Student: The target is a conserved domain protein from Enterobacterales, or possibly one domain of it. Its site combines a helical face with a lysine-rich strand and nearby loops, and the binder is an antibody Fv.

Target: MKLIYCKFFKKKMPQLESQPFPGKLGKRIFYEISKEAWNFWIVQQTILINEKNIDVSSKENREFLMKKMEDFFFLK

Starting design: VH: EVQLVQSGAEVKKPGSSVKVSCKASGYIFTAAIMHWVRQAPGQGLEWIGEIILISGFVNYNQKFKDRATLTVDKSTSTAYMELSSLRSEDTAVYYCARNYVSFDNRRGLDIWGQGTLVTVSS VL: DIQMTQSPSSVSASVGDRVTITCKASQGEDPWIAWYQQKPGKSPKLLIYAANNLQSGVPSRFSDSGSGTDFTLTISSLQPEDFATYFCQQTNGDTWTFGGGTKVEIK

A model of the two together, with the target as the first chain:
Amino acid sequence: MKLIYCKFFKKKMPQLESQPFPGKLGKRIFYEISKEAWNFWIVQQTILINEKNIDVSSKENREFLMKKMEDFFFLK
Amino acid sequence: EVQLVQSGAEVKKPGSSVKVSCKASGYIFTAAIMHWVRQAPGQGLEWIGEIILISGFVNYNQKFKDRATLTVDKSTSTAYMELSSLRSEDTAVYYCARNYVSFDNRRGLDIWGQGTLVTVSS
Amino acid sequence: DIQMTQSPSSVSASVGDRVTITCKASQGEDPWIAWYQQKPGKSPKLLIYAANNLQSGVPSRFSDSGSGTDFTLTISSLQPEDFATYFCQQTNGDTWTFGGGTKVEIK
């Protein structure tokens, strides 16, 4: 299992098995965010979707979730 | 109401093992990391380790890694700490405490169990 | 492992006094620091997390400051309910180390 320095936990932790989605942010997450940090985002995303009744078919809502994901991983 | 409820006090002989339970309620169990901390009588706080509750991934304080085992049962929202080869110096109150991982970027132990006294005596 | 040196080990102060407690990390840069209050016979209570973030329900007389390896908890005007032992905690790297504690005595 490959280890990376996880910016979310600030320590070496197991890397994701593959890039989670295409593009610059997906690539950044693959190299900078651990599998365990990704798991926490999935939990928080589910909570957020349920609390706000988010329809993920909407482009505006997908952009909102993408911004929240970036904030979750990289904002202090 | 967010709670961590621990199992009751135990009296143990040297060389035996103890397993303390910590049942969580009132929040999404897998959104948290569970920490275990102990406090010997009249002493400060000592970190034993942490377990990521969604995956079971564990980090130990090196002092305890050969004797401590952290586990989780997600179906009952319960975390466990087992300490083996007990000695008199292991007499302490053992706490579970959560680190809830959310957008607030919290890096603290915001909810603590009531503590479990483990007394090790011959 | 990172050691946390907390001082003083105890302080005696009057209601209304400004109380300052310090912690020093043996190494590391910009660690996450939390502060806890513990009253006799009770579990610790989180006061401040990730520097300058006051836990919900904690009075504003509690604050912290610091950078690098040196950190301070301040109680701006000591109240009778602030009699307790205070601990800092540092969570850099693979361990979460506590300071040795500071007992604050009133009167």

How do they meet?

Tutor: Every structure and outcome here comes from computation, with no laboratory measurement behind it. HC and LC mark the binder's heavy and light chains, each numbered sequentially, and residues without a chain label are the target's. The HC loops cover the helical face around Phe40 and Gln44. HC Glu50 forms a salt bridge with Lys11, and LC Trp32 rests against Phe9 and Lys10. Each variant is compared with the parent, meaning the best design so far.

Student: HC Ser55 hydrogen-bonds to Glu36, HC Asn59 grazes Lys11, and HC Tyr100 brushes Gln44 and Ile47. After HC Ser55Ile/Asn59Leu/Tyr100Gln, does binding go down?

Tutor: Yes, predicted binding drops sharply, and no reliable complex emerges. Isoleucine cannot supply serine's side-chain hydrogen bond, which may matter, but any of the three swaps could contribute.

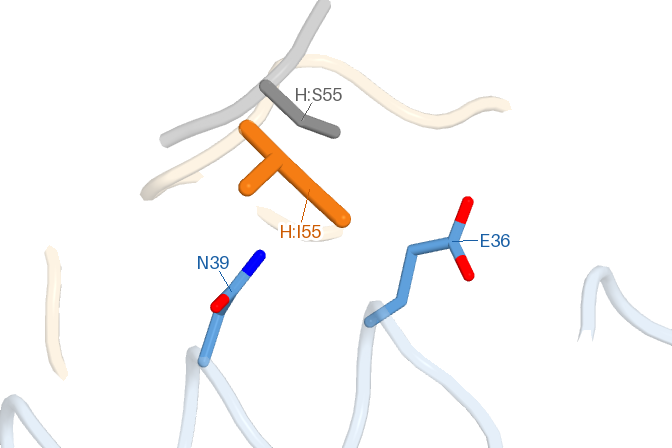
HC Ser55Ile beside Glu36 and Asn39, with the old side chain gray, the new one orange and target residues blue. Each close-up shows one of several predicted models, with close polar atoms joined by dashes; a bond that most other predictions lack is treated as absent in the text.

Student: HC Ile33 sits against Phe9 and Phe40, while LC Asp94 just reaches Lys11. What does HC Ile33Thr/LC Asp94Gln do to engagement?

Tutor: Much weaker engagement is predicted, with the binder's placement uncertain. Threonine is smaller and more polar than isoleucine, so it may suit those two aromatic rings poorly.

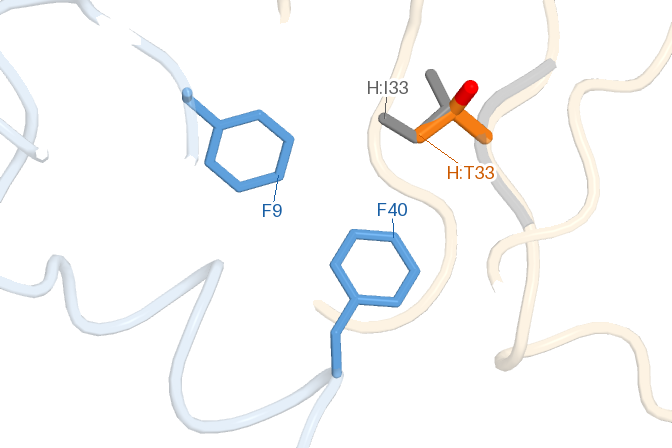
HC Ile33Thr with Phe9 and Phe40.

Student: HC Phe103 lies against Trp41, Gln44, Lys68 and Phe72, and HC Arg107 hydrogen-bonds to the Phe8 backbone. Does HC Phe103Thr/Arg107Phe damage binding?

Tutor: It does; modelled binding suffers badly, leaving no trustworthy contacts to inspect. Giving up a broad nonpolar surface and a hydrogen-bond donor together probably costs the third HC loop too much.

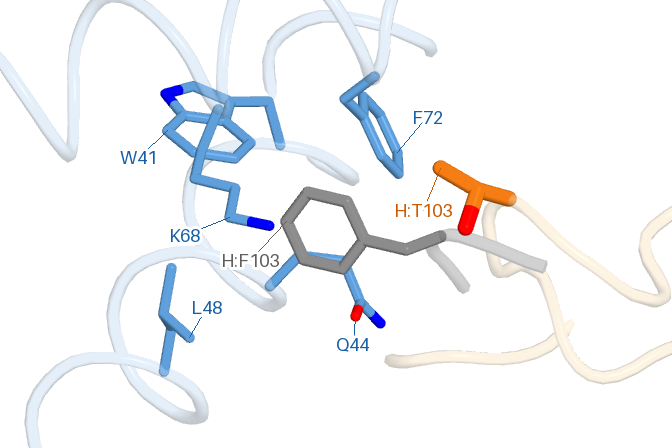
HC Phe103Thr among Trp41, Gln44, Leu48, Lys68 and Phe72.

Student: HC Ser102Phe/Phe103Arg replaces that same ring and a serine that skims Gln44 and Phe72. Does it improve, impair or maintain binding?

Tutor: It is expected to impair binding severely, and the binder finds no convincing position. Arginine would bring charge into a largely hydrophobic patch, while the added ring might crowd the loop.

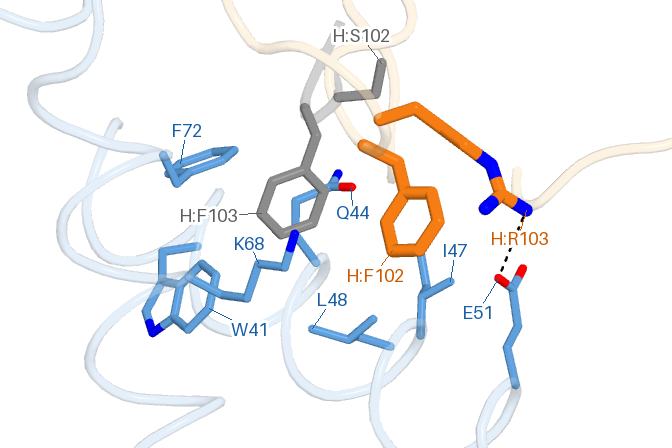
HC Ser102Phe/Phe103Arg near Trp41, Gln44, Ile47, Glu51 and Phe72.

Student: HC Ala31 lightly touches Phe40, Val43 and Gln44, and HC Arg107 holds the Phe8 backbone. Is HC Ala31Gly/Arg107Phe worse than the parent?

Tutor: Yes, it is predicted to be worse. HC Gly31 no longer reaches Gln44, HC Phe107 only grazes Phe8, and LC Trp32 leaves Phe9. HC Arg106 picks up Phe8 and the Phe72 backbone, and the LC Gly93 backbone bonds to Lys11, apparently without making up the loss.

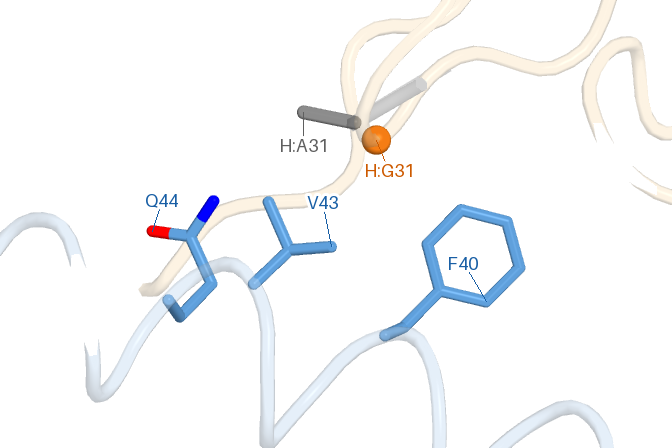
HC Ala31Gly facing Phe40, Val43 and Gln44.

Student: HC Asn59 has marginal contact with Lys11, as does HC Ser102 with Gln44 and Phe72. Does binding fall after HC Asn59Asp/Ser102Met?

Tutor: Yes, computed binding falls. The aspartate makes a salt bridge with Lys11, and the methionine covers Val43, Gln44 and Ile47. However, HC Val101 loses Phe8 and its hydrogen bond to Gln44, while HC Phe103 loses Trp41. The new contacts seem to come at the expense of the loop's existing fit.

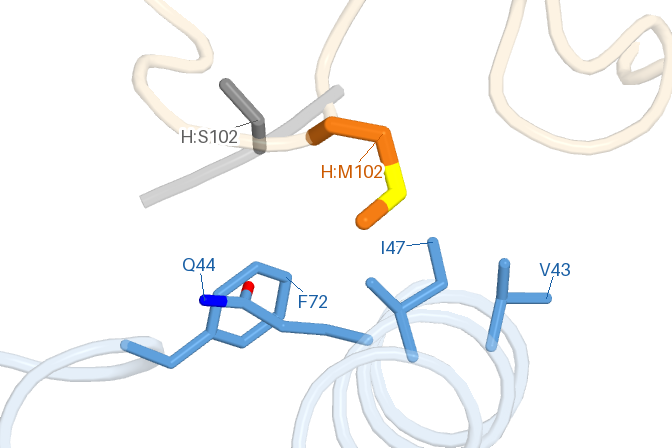
HC Ser102Met with Val43, Gln44, Ile47 and Phe72.

Student: HC Ala31Leu/Phe103Tyr changes the alanine bordering Val43 and the ring against Trp41 and Phe72. Predict the consequence for engagement.

Tutor: Weaker engagement is expected. HC Leu31 settles on Val43, and HC Tyr103 meets Leu48, hydrogen-bonding to Glu51 and, through its backbone, Gln44. It abandons Trp41 and Phe72, perhaps because its hydroxyl favors a polar partner. HC Ile33 also loses Phe40, among other packing losses.

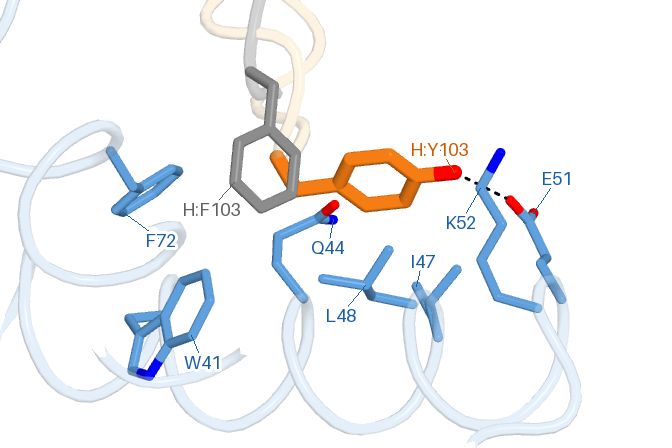
HC Phe103Tyr among Trp41, Gln44, Leu48, Glu51 and Phe72.

Student: HC Ile54Val/Phe103Tyr pairs that ring swap with trimming an isoleucine that brushes Asn39 and Val43. Assess whether it harms binding.

Tutor: It does; predicted binding suffers. HC Val54 fits against Val43, but the tyrosine again moves to Leu48 and Glu51, and HC Arg107 loses its bond to Phe8. The repeated shift casts suspicion on tyrosine, although neither variant isolates it.

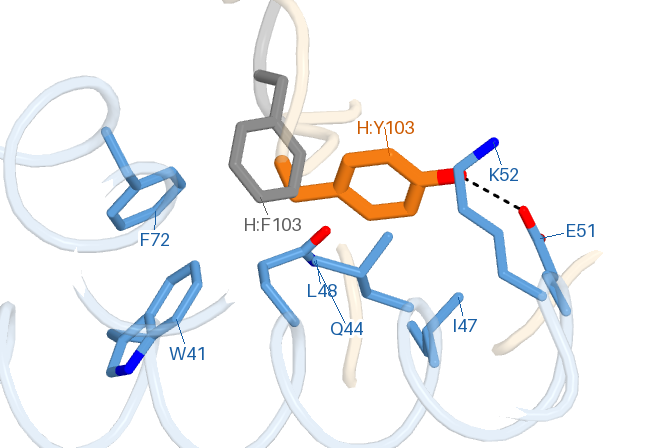
HC Phe103Tyr with Trp41, Gln44, Leu48, Glu51 and Phe72.

Student: HC Ala31Gly/Ile54Val/Phe103Trp shrinks two residues bordering Val43 and enlarges the ring on Trp41 and Phe72. Is binding improved, impaired or maintained?

Tutor: Impaired, according to the prediction. The HC Gly31 backbone bonds to Gln44, HC Val54 stays peripheral, and HC Arg106 takes over the Phe8 bond from HC Arg107. HC Trp103 packs only against Leu48, suggesting that it is too bulky for phenylalanine's place.

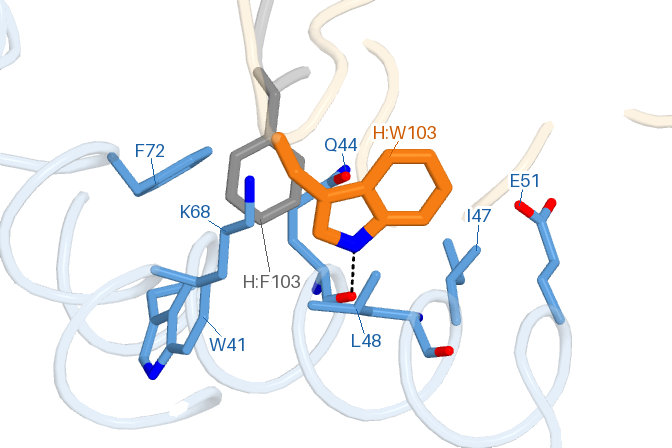
HC Phe103Trp near Trp41, Gln44, Leu48 and Phe72.

Student: HC Ala32 grazes Phe40, HC Ser102 skims Gln44 and Phe72, and HC Asn105 brushes Leu75 and Lys76. Does HC Ala32Gly/Ser102Thr/Asn105Thr bind worse than the parent?

Tutor: Yes, far worse in the prediction, with no dependable arrangement. Such faint contacts do not explain that. Glycine's flexibility or threonine's branching might alter the loop shapes.

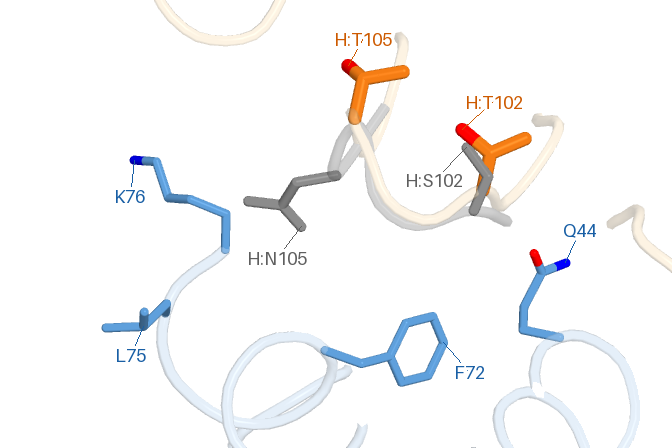
HC Ser102Thr/Asn105Thr beside Gln44, Phe72, Leu75 and Lys76.

Student: HC Val101 nestles against Phe8 and Phe40, with its backbone bonded to Gln44, and LC Gly93 just reaches Lys11. After HC Val101Leu/LC Gly93Gln, does binding decline?

Tutor: Yes, modelled binding declines steeply, and the complex is unresolved. The valine may fill a space too tight for leucine, though replacing the glycine could also strain its loop.

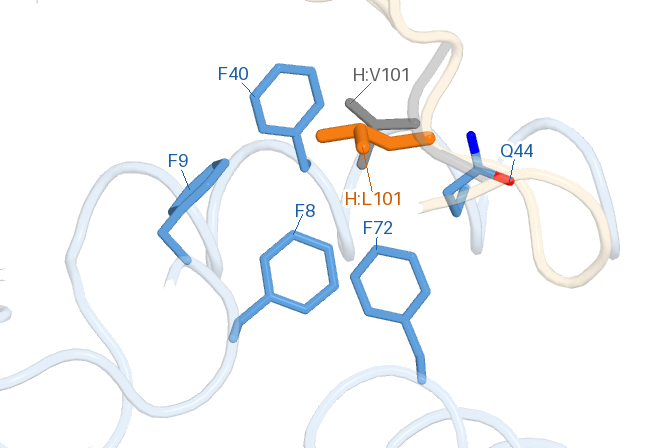
HC Val101Leu among Phe8, Phe9, Phe40, Gln44 and Phe72.

Student: HC Ile54 lightly touches Asn39 and Val43, and LC Asp94 grazes Lys11. What follows for engagement from HC Ile54Leu/LC Asp94Asn?

Tutor: Stronger engagement is predicted, so both swaps enter the new parent. The new residues keep the same faint contacts, and LC Trp32 loses Phe9. The contacts therefore leave the gain unexplained, and neither swap can take sole credit.

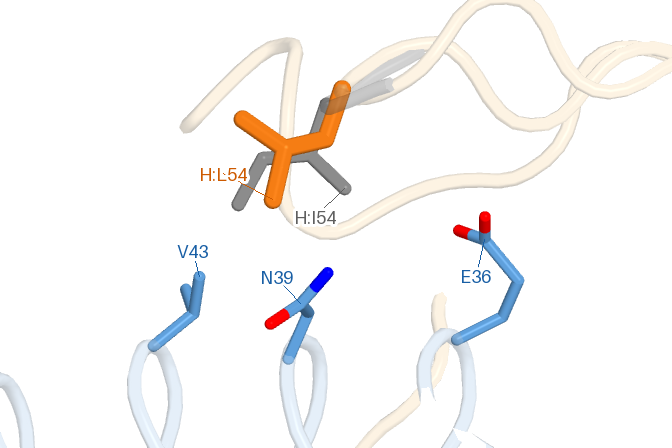
HC Ile54Leu beside Glu36, Asn39 and Val43.

Student: HC Ile52 leans on Glu36 and Phe40, HC Ser55 bonds to Glu36, and HC Ser102 skims Gln44 and Phe72. Does HC Ile52Arg/Ser55Lys/Ser102Met damage binding?

Tutor: It does; computed binding suffers greatly, with no credible placement. Positive charges near Glu36 may look attractive, but these long side chains plausibly disrupt the close packing and the serine's hydrogen bond.

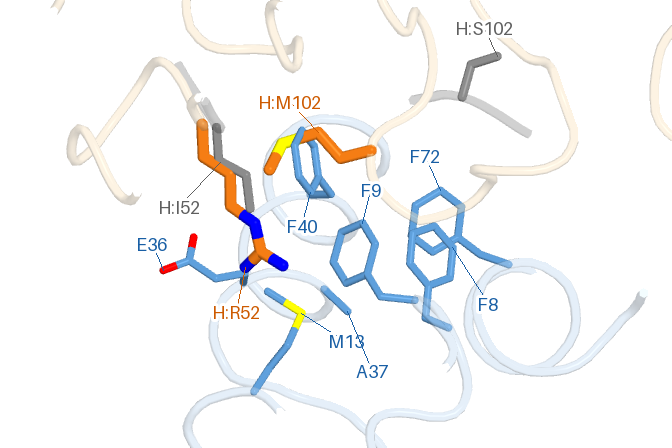
HC Ile52Arg/Ser102Met overlaid on the parent's pose, near Phe8, Phe9, Glu36, Phe40 and Phe72.

Student: HC Ile28 rests on Ile47, and HC Phe57 on Met13, Pro14 and Glu36. In this parent, HC Phe103 contacts Trp41, Gln44, Leu48, Lys68 and Phe72. Estimate whether HC Ile28Leu/Phe57Tyr/Phe103Leu improves, impairs or maintains binding.

Tutor: It is expected to improve binding, and all three swaps carry forward. HC Leu28 only brushes Val43 and Ile47, HC Tyr57 keeps the old ring's partners, and HC Leu103 retains Trp41, Gln44 and Leu48. HC Val101 gains Phe72, and HC Arg107 adds packing against Phe8. A smaller hydrophobic residue at HC 103 may let the loop settle better, though the other swaps could contribute.

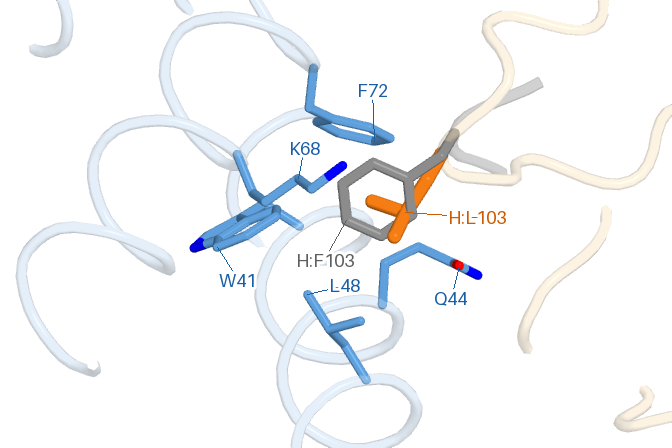
HC Phe103Leu among Trp41, Gln44, Leu48, Lys68 and Phe72.

Student: HC Ile33 contacts Phe9 and Phe40, HC Ser102 grazes Gln44 and Phe72, and LC Glu29 has no consistent target partner. Is HC Ile33Leu/Ser102Gln/LC Glu29Gln worse than the parent?

Tutor: Yes, it is predicted to be worse. Those three positions keep their contact patterns, but HC Arg107 stops packing against Phe8, and the LC Asp30 backbone loses a hydrogen bond to Lys10. The cost may thus be indirect.

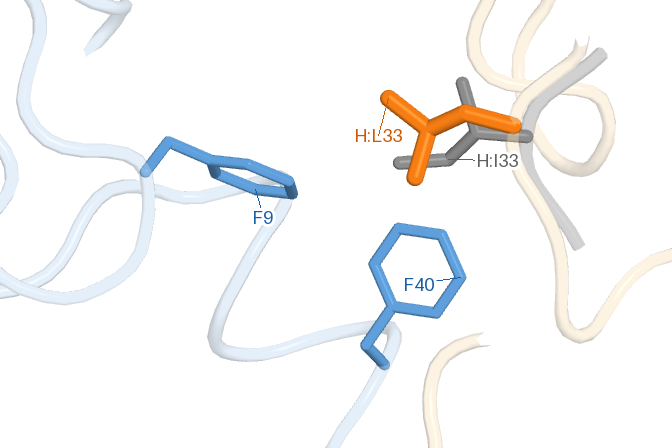
HC Ile33Leu with Phe9 and Phe40.

Student: HC Leu28 brushes Val43 and Ile47, HC Tyr100 skims Gln44 and Ile47, and LC Trp32 lies against Lys10. Does binding drop after HC Leu28Phe/Tyr100Thr/LC Trp32Tyr?

Tutor: Yes, predicted binding drops a long way. HC Phe28 covers Ile47 and LC Tyr32 meets Lys10 and Lys76, but HC Thr100 makes no lasting contact. The same HC Arg107 packing and LC Asp30 bond disappear. HC Tyr100 might support the loop's shape despite its light contact with the target.

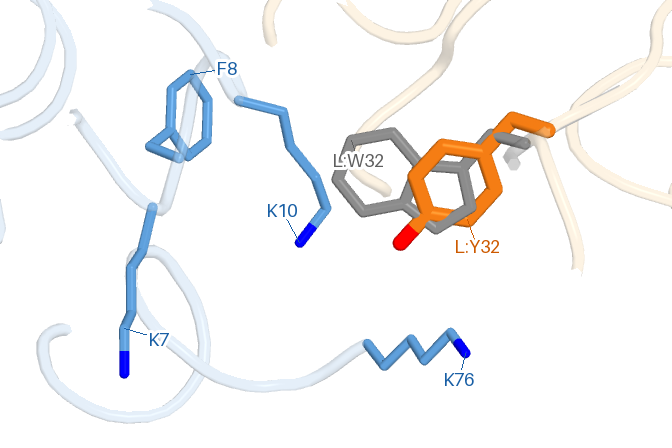
LC Trp32Tyr near Lys7, Phe8, Lys10 and Lys76.

Student: HC Ser55His/Tyr100Ser replaces the serine bonded to Glu36 and the tyrosine bordering Gln44 and Ile47. Predict its effect on engagement.

Tutor: Far weaker engagement is expected, without a reliable bound structure. Every variant so far that alters either position fares very poorly, which suggests both matter, although their effects remain entangled with other swaps.

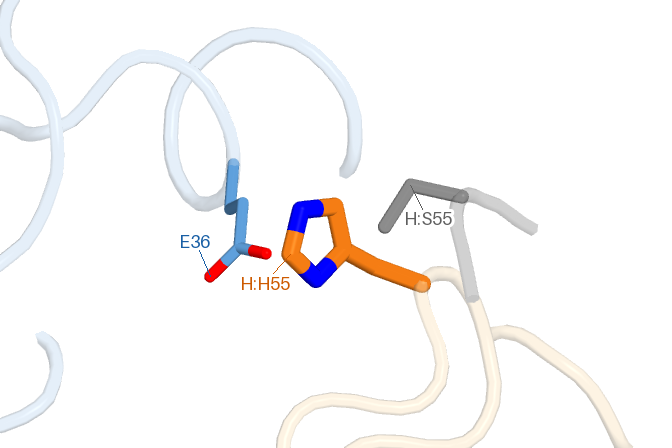
HC Ser55His beside Glu36.

Student: HC Asn105 just reaches Leu75, and LC Asn52 has no regular target contact. Does HC Asn105Phe/LC Asn52Gly harm binding?

Tutor: It doesn't; modelled binding is about level, so the parent stays. HC Phe105 packs against Phe8 and Phe9, while HC Leu28 closes on Ile47 and HC Leu54 on Asn39. However, HC Arg107 loses its Phe8 packing, and LC Asp30 and LC Asn92 release Lys10. Gains and losses appear to cancel.

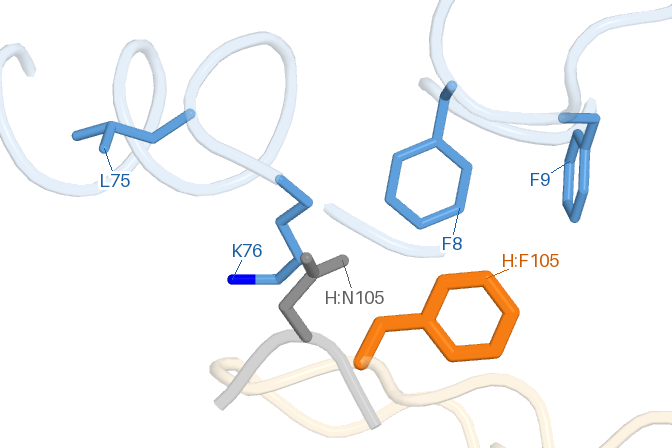
HC Asn105Phe with Phe8, Phe9, Leu75 and Lys76.

Student: Which design comes out best overall?

Tutor: The one carrying HC Ile28Leu/Ile54Leu/Phe57Tyr/Phe103Leu and LC Asp94Asn. Its predicted binding is far better than the starting design's, with moderate confidence in the modelled interface.

Its sequence: VH: EVQLVQSGAEVKKPGSSVKVSCKASGYLFTAAIMHWVRQAPGQGLEWIGEIILLSGYVNYNQKFKDRATLTVDKSTSTAYMELSSLRSEDTAVYYCARNYVSLDNRRGLDIWGQGTLVTVSS VL: DIQMTQSPSSVSASVGDRVTITCKASQGEDPWIAWYQQKPGKSPKLLIYAANNLQSGVPSRFSDSGSGTDFTLTISSLQPEDFATYFCQQTNGNTWTFGGGTKVEIK

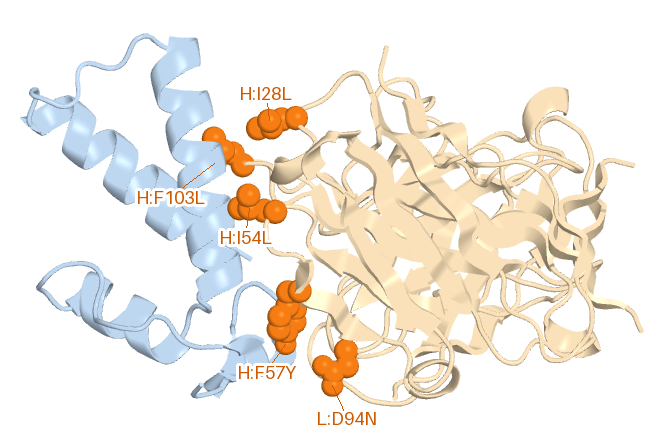
The whole final complex, with the target pale blue, the binder pale orange and side chains that differ from the start as orange spheres.

Student: What does this target want from a binder?

Tutor: The predictions favor medium-sized aliphatic side chains on its aromatic surface: HC Ile33 on Phe9 and Phe40, HC Ile52 on Phe40, HC Val101 among Phe8, Phe40 and Phe72, and HC Leu103 against Trp41, Gln44 and Leu48. Aromatic rings suit the strand, with HC Tyr57 over Met13 and Pro14, and LC Trp32 joining LC Asn92 on Lys10.

They also favor keeping specific polar links: the small HC Ser55 to Glu36, the acidic HC Glu50 to Lys11, HC Arg107 to the Phe8 backbone, and the backbones of HC Val101 and LC Asp30 to Gln44 and Lys10, respectively.

Because the swaps always come in groups, the cautions are tentative. The predictions discourage polar, charged or larger residues at HC 103, enlarging HC Val101 or HC Ser102, and replacing HC Ile33, HC Ser55, HC Tyr100 or HC Arg107. Added contacts seem to offer little when they disturb the existing hold on Phe8, Trp41 or Lys10.